Side-chain changes in a minibinder against a peptide ABC transporter ATP-binding protein

The target, a Bacillota peptide ABC transporter ATP-binding protein or one domain of it: MIKLKNISKKFKERVVLNNLSIEISKGDMICIMGRSGAGKSTLLNILGLLDTADSGVYEYNNKEIDSGNESLKAKLRRDKIGFVVQTYALINQKKVFDNIALPLYFKRKNKREIKQLVESISRKIGIFELLNKYPYELSGGECQRVAIARALIREPDIILADEPTGALDEETEKEILTLFEKLNKQGVAILIVTHNQMIADVCKTVYLMSEGKIAQLK

The starting binder, 64 residues long: GILKRLNQAMNTLFDLAEYYKELKADNRKKGNYREAEIAEAILDQLDTEFYRVYWAYIEAAKAQ

Structure prediction before any mutation:
């Protein structure tokens, strides 16, 4: 699915990624562990096509992605990559329904199609009863379920998650991790960057990131 | 701060997209196909602008 081959990234004189290679396959559940400043966010941004490596190769489905092809990168981000972040990134002035529907609103789907898709995913995620509420009426766990539904509605190949439970208590964290496991069993590739060992424990593959490099722990 | 402003920008772009989606549908129903085509072109531009703001919001949220 995604291959990074010998990628490096430097900010001024600080090397953040150093000849790093990683492969993400369909159905993977990967955790990248490491200290703050180890380069986890930079790696996630490159995987998500939000940033470009200084050197190395990015392949998507065995095809090299030209770093200068902004149109193709934008299309892949939109259609193939879902993001889940610690702060949920919901539109506060819109209902849950609208937040989930958002990735579909610019497509050529009619209102009935959008409603059917939103209701379907909301039932799968366990938030159907929340569709008419606003983000300020939700718990942190409920907000994250909404964000996960939004990330899934366009049927991405991969979810990239940055500290997805970092703002949640331990009980709620377990619920969200159980949801990620369920989605992964349904075939969704998931990559999570975190400090949290509980997340590492549920992932099939665990890397430790240190000094711009990764080492497989499991 | 920046997260609030980006969130408000996303809300505004959503409202514009909703407006032009309705405008497109109404013009198609009335047989005004050129006007519906113009609304479609605006929706394509709004799609691009919305996702630029969305990615900026994701980036800013990760920096928190």
């Amino acid at each position: 699915m995604i291959k990074l081959k010998n990628i490096s990234k430097k900010f001024k004189e600080r090397v953040v990624l150093n000849n790093l290679s990683i492969e993400i396959s369909k159905g993977d559940m990967i955790c990248i562990m490491g200290r703050s400043g180890a380069g986890k966010s930079t790696l996630l941004n490159i995987l998500g096509l939000l940033d470009t490596a200084d050197s190395g190769v990015y392949e998507y489905n065995n095809k090299e992605i030209d770093s200068g092809n902004e149109s193709l990168k934008a299309k892949l981000r939109r259609d193939k990559i879902g993001f889940v972040v610690q702060t949920y990134a919901l539109i506060n002035q819109k209902k849950v329904f609208d937040n989930i529907a958002l990735p579909l609103y610019f497509k050529r789907k009619n209102k009935r199609e959008i409603k059917q898709l939103v209701e379907s995913i909301s039932r799968k995620i366990g938030i159907f009863e929340l569709l008419n509420k606003y983000p300020y009426e939700l718990s942190g766990g409920e907000c994250q379920r909404v964000a996960i539904a939004r990330a899934l509605i366009r049927e991405p190949d991969i979810i990239l998650a940055d500290e997805p439970t970092g703002a949640l208590d331990e009980e709620t964290e377990k619920e969200i991790l159980t949801l990620f496991e369920k989605l992964n069993k349904q075939g969704v590739a998931i990559l999570i960057v975190t400090h949290n060992q509980m997340i590492a424990d549920v992932c099939k593959t665990v890397y430790l990131m240190s000094e711009g490099k990764i080492a497989q722990l499991k | 701060g920046i997260l609030k402003r980006l969130n408000q920008a996303m809300n505004t772009l959503f409202d514009l997209a909703e407006y032009y989606k309705e405008l497109k549908a109404d013009n198609r129903k009335k047989g005004n196909y050129r006007e519906a085509e113009i609304a479609e072109a605006i929706l394509d531009q709004l799609d691009t602008e919305f996702y630029r703001v969305y990615w900026a919001y994701i980036e800013a949220a990760k920096a928190q």

The site includes target Leu50, Phe83, Val85, Ile91, Leu102, Tyr105 and Phe106, alongside positively charged Arg77, Arg78, Lys94 and Arg108. Two binder helices lie against it. All structures and binding effects here are computed predictions, not experimental measurements. Each mutant is made from and compared with the template, the best design so far, and every change is in the binder.

What does Asn11Ser in the first helix do? Predicted affinity stays about the same, and the template is kept. Asparagine rests against target Ile91 and hydrogen-bonds to Gln93, while the shorter serine only grazes them, so those contacts seem dispensable.

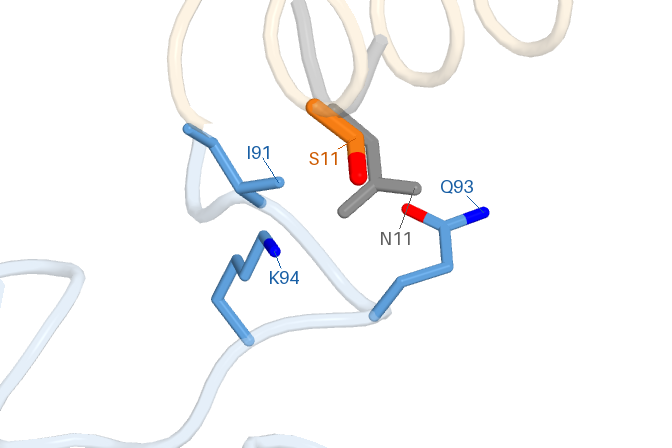
Asn11Ser, with the old side chain gray, the new one orange, and target Ile91, Gln93 and Lys94 blue. These views use one predicted model apiece and draw its polar contacts as dashes; the text follows the consensus of the predictions, so the two can differ.

How does Phe14Lys fare with Asp47Trp, one in each helix? Predicted binding is weaker. Phe14 lay against target Leu102 and Tyr105, and Asp47 formed a salt bridge with target Arg78. The mutant cannot be placed reliably, but adding charge to a hydrophobic contact and removing an ion pair could both be costly.

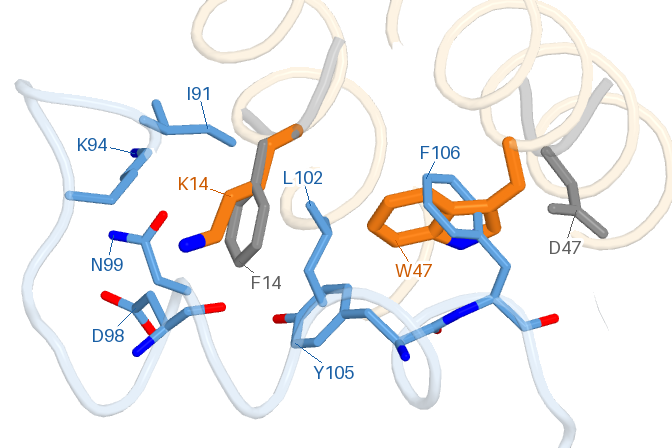
Phe14Lys and Asp47Trp overlaid on the template's pose, near target Leu102, Tyr105 and Phe106.

What follows from Glu40Asp in the second helix? Predicted affinity hardly moves, so Glu40 stays. The shorter acid still forms the salt bridge with target Arg108.

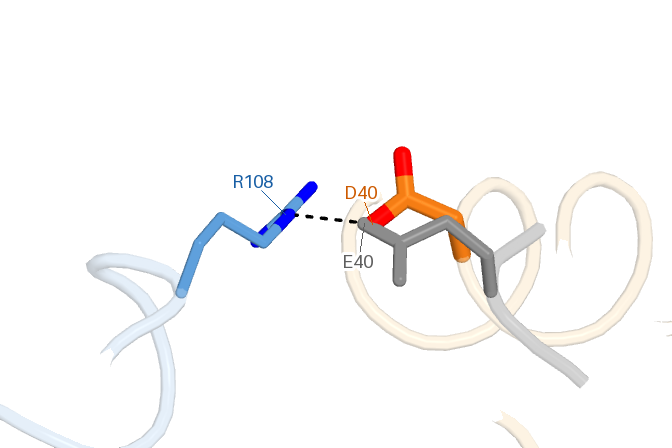
Glu40Asp beside target Arg108.

What about Asp15Ala with Leu43Pro? Predicted affinity falls, and the mutant's placement is uncertain. Alanine cannot keep the salt bridge from Asp15 to target Lys94. Leu43 only brushed target Phe106, but proline may distort the second helix, so either change could be responsible.

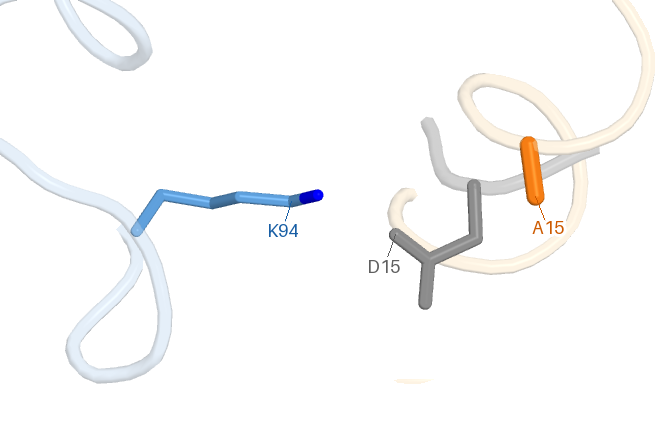
Asp15Ala beside target Lys94.

How do Gln8His and Met10Ile in the first helix affect binding? The mutant is less likely to bind, by the model. Gln8 scarcely reached target Gln93, while Met10 sat against target Ile91. Branched isoleucine may fit less well than flexible methionine, but no dependable structure supports this, and the changes are not separated.

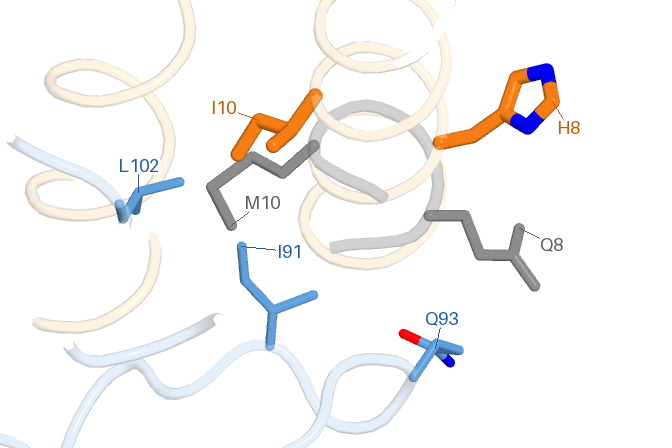
Gln8His and Met10Ile near target Ile91, Gln93 and Leu102.

What happens with Asp47Glu and Tyr51Glu in the second helix? Predicted affinity increases, and this mutant becomes the template. Glu47 keeps the salt bridge to target Arg78 and the contact with Phe106, and now also lies along Arg78. Position 51 trades contact with target Arg78 for a salt bridge to Arg77. Long acids appear to suit these arginines, though the credit belongs to the pair.

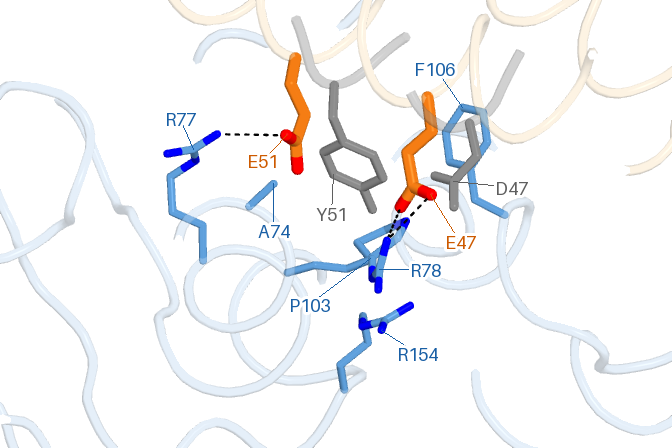
Asp47Glu and Tyr51Glu near target Arg77, Arg78 and Phe106.

What does Asp15Glu do in the first helix? Predicted affinity falls sharply. Aspartate paired with target Lys94, whereas the mutant has no reliable bound arrangement. Since the charge is unchanged, side-chain length probably matters here.

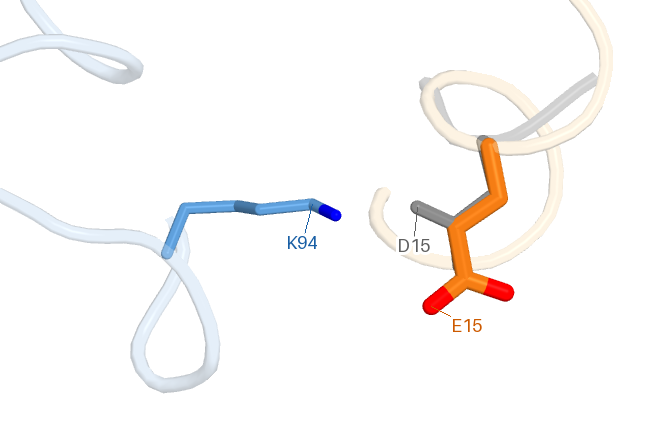
Asp15Glu overlaid on the template's pose, beside target Lys94.

How does Ala25Leu in the first helix fare? Predicted binding is much stronger, and the change joins the template. Alanine made no lasting contact, but leucine reaches target Asn110, plausibly extending the interface. Elsewhere, binder Trp55 gains contact with target Val85 and binder Lys24 no longer sits close to the like-charged target Arg108, although binder Phe50 loses target Phe106.

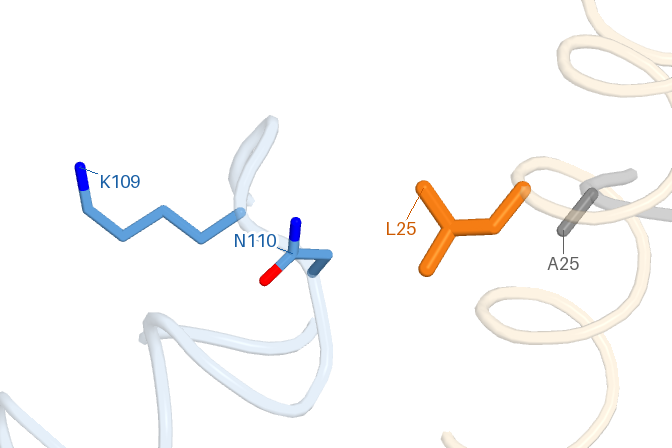
Ala25Leu near target Lys109 and Asn110.

What is the effect of Gln8Thr with Ile58Gln? Predicted affinity decreases. Position 8 skims target Gln93 either way. In the second helix, Ile58 touched target Val85 and Ala89; glutamine keeps Val85 and hydrogen-bonds to Thr87, but loses Ala89. The new bond may not repay the lost hydrophobic contact, though neither change is tested alone.

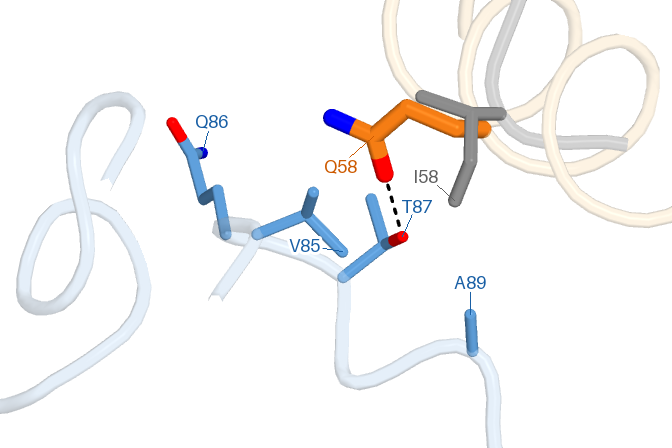
Ile58Gln near target Val85, Thr87 and Ala89.

What about Glu18Tyr in the first helix? Predicted affinity rises, and Tyr18 is carried forward. Both side chains lie against target Tyr105, but an aromatic ring probably offers it a broader surface. Binder Leu43 also gains contact with target Phe106.

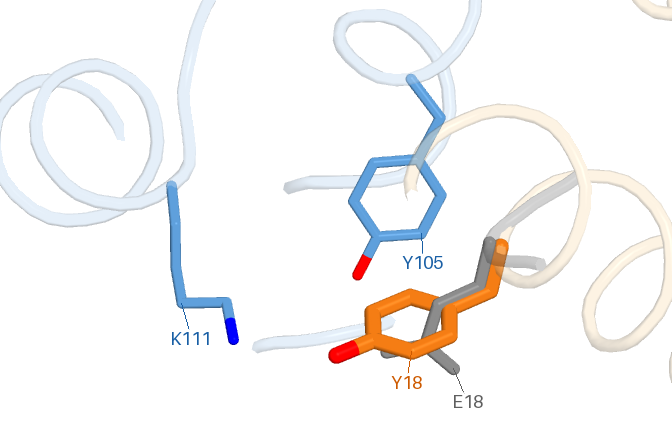
Glu18Tyr near target Tyr105 and Lys111.

What follows from Phe50Asp in the second helix? It is expected to reduce affinity greatly. The ring nestled against target Ile91 and Leu102, whereas aspartate merely grazes Phe106. The binder shifts, and its Asn11 and Phe14 lose contact with target Ile91. A small charged group seems poorly matched to this hydrophobic patch.

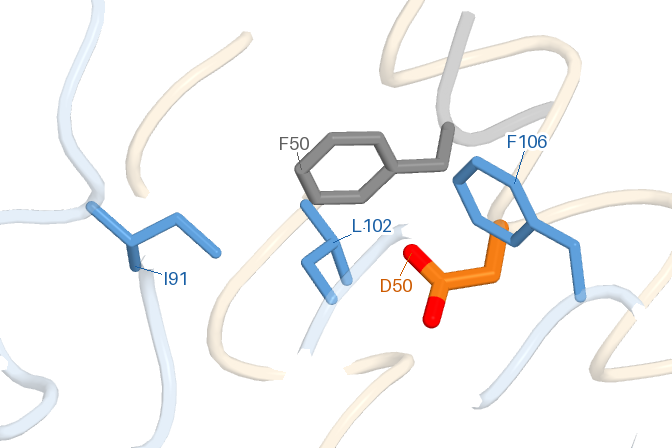
Phe50Asp near target Ile91, Leu102 and Phe106.

How do Asn7Gln and Phe14His in the first helix fare together? Predicted binding is far weaker, with no trustworthy placement. Asn7 hydrogen-bonded to the backbone of target Leu90 and Asn92, and Phe14 lay among target Ile91, Leu102 and Tyr105. Glutamine may be too long for those backbone bonds, though this pair alone cannot establish the cause.

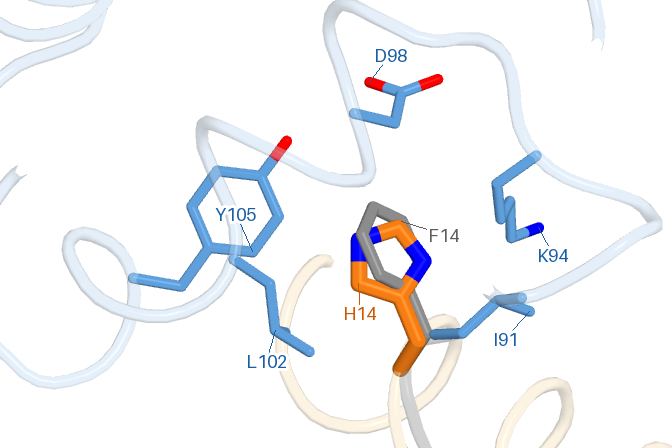
Phe14His overlaid on the template's pose, near target Ile91, Asp98 and Tyr105.

What happens when Phe14His comes with Asn11Ser? Predicted affinity is essentially unchanged, and the template stays. Histidine keeps the ring's contacts and adds a hydrogen bond to the backbone of target Asp98. Serine bonds to target Gln93 instead of Lys94 and loses Ile91. This tolerance points toward Asn7Gln as the liability in the previous mutant.

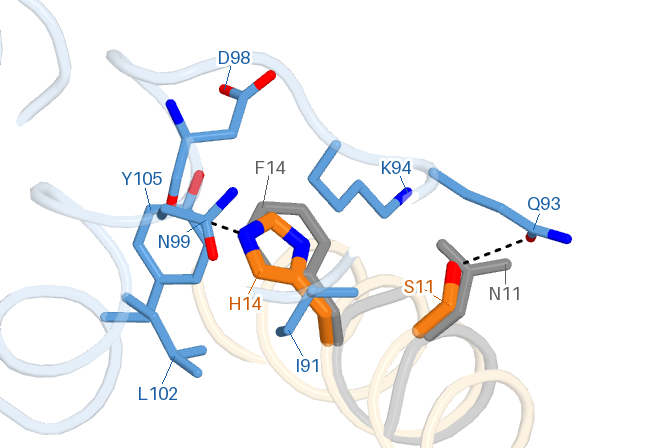
Phe14His and Asn11Ser near target Gln93, Lys94, Asp98 and Tyr105.

What do Trp55Val and Lys62Leu do in the second helix? Predicted affinity decreases steeply. Tryptophan covered target Leu50, Phe83 and Val85, while valine touches Leu50 and Arg77. Leu62 contacts target Leu44 and Asp162 but cannot form lysine's salt bridge to Asp162. Lost hydrophobic coverage, lost charge pairing or both may explain the result.

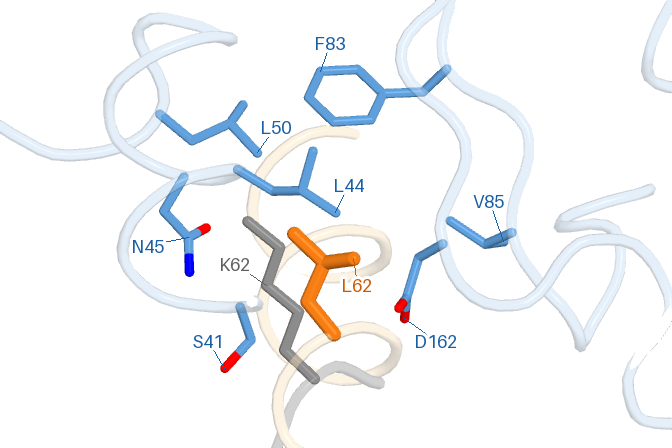
Lys62Leu, with the template overlaid on the mutant's pose, near target Leu44, Asn45 and Asp162.

What about Lys24Ala with Leu46Val, one in each helix? The pair is expected to enhance affinity and enters the template. Lys24 brushed target Lys107 and Arg108, while alanine makes no steady contact. Valine settles against target Phe106, which leucine hardly reached. Reduced repulsion and closer packing may both contribute.

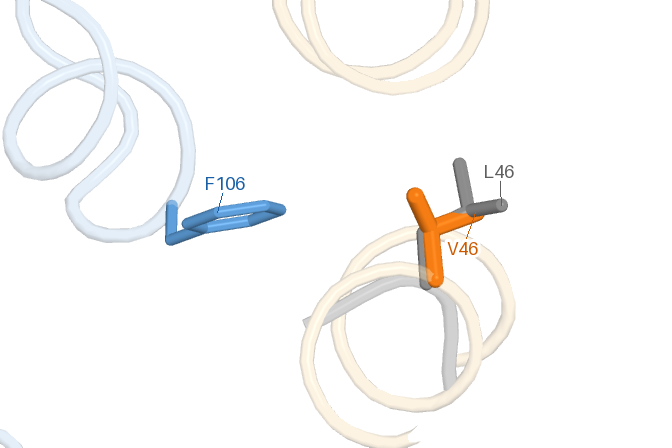
Leu46Val beside target Phe106.

What does Phe14His do alone? Predicted binding is about as strong, so Phe14 stays. Histidine again keeps the ring's contacts and bonds to the backbone of target Asp98. Binder Phe50 and Ile58 lose target Phe106 and Ala89, respectively, perhaps offsetting that bond.

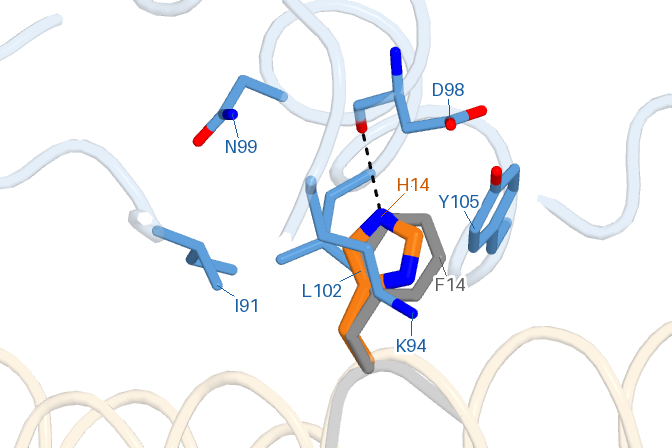
Phe14His near target Asp98, Leu102 and Tyr105.

How does Phe14Tyr compare? Predicted affinity holds roughly level, leaving the template as it is. Tyrosine preserves the packing and adds hydrogen bonds to target Asp98 and Tyr105, while binder Phe50 loses target Phe106. The ring seems to matter more than its polar groups.

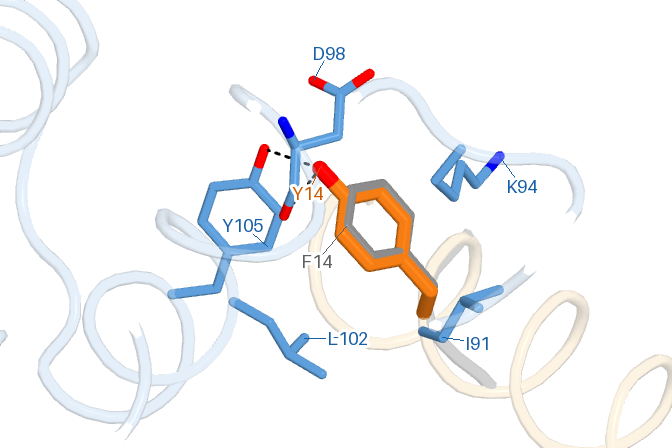
Phe14Tyr near target Asp98, Leu102 and Tyr105.

What is the effect of Ala61His in the second helix? Predicted affinity is much the same, and Ala61 is retained. Both residues touch target Thr87, and the larger one finds no additional partner.

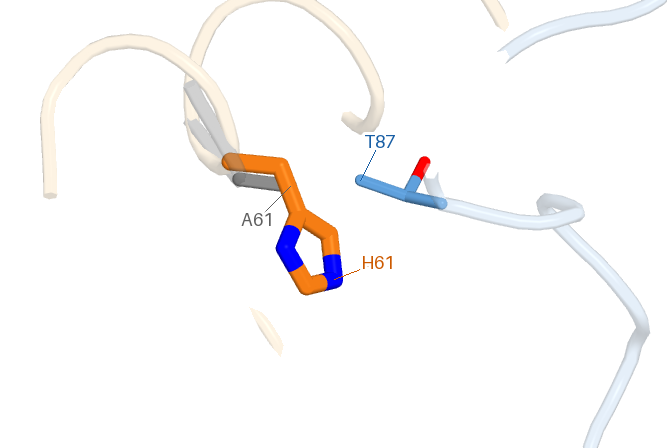
Ala61His beside target Thr87.

The best design carries Glu18Tyr, Lys24Ala, Ala25Leu, Leu46Val, Asp47Glu and Tyr51Glu. Its interface is modelled with confidence, and its predicted binding is far stronger than that of the starting binder.

Its sequence: GILKRLNQAMNTLFDLAYYYKELALDNRKKGNYREAEIAEAILDQVETEFERVYWAYIEAAKAQ

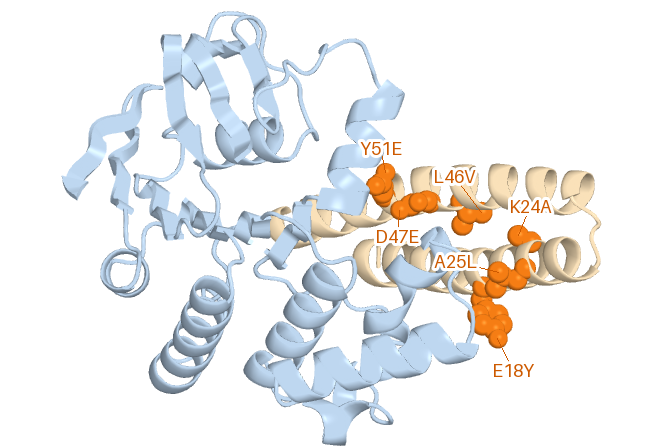
The whole complex, with the target pale blue, the binder pale orange, and side chains that differ from the start as orange spheres.

For this target, the predictions favor a hydrophobic center. That means a ring at binder position 14, whether phenylalanine, histidine or tyrosine, and Phe50, both against target Ile91 and Leu102. Binder Tyr18 on target Tyr105 and binder Leu25 on target Asn110 extend the packing. Paired changes give less direct support for binder Val46, Trp55 and Ile58.

Around that center, the predictions favor polar side chains of suitable length and charge. Binder Asp15 pairs with target Lys94, glutamates at 47 and 51 meet target Arg78 and Arg77, and either acid at 40 reaches target Arg108. Binder Asn7, Lys62 and a small neutral residue at 24 are probably worth keeping. The predictions argue most clearly against aspartate at 50 and glutamate at 15, and more tentatively against glutamine at 7 or 58, isoleucine at 10, lysine at 14, a small residue at 55 and proline within the second helix.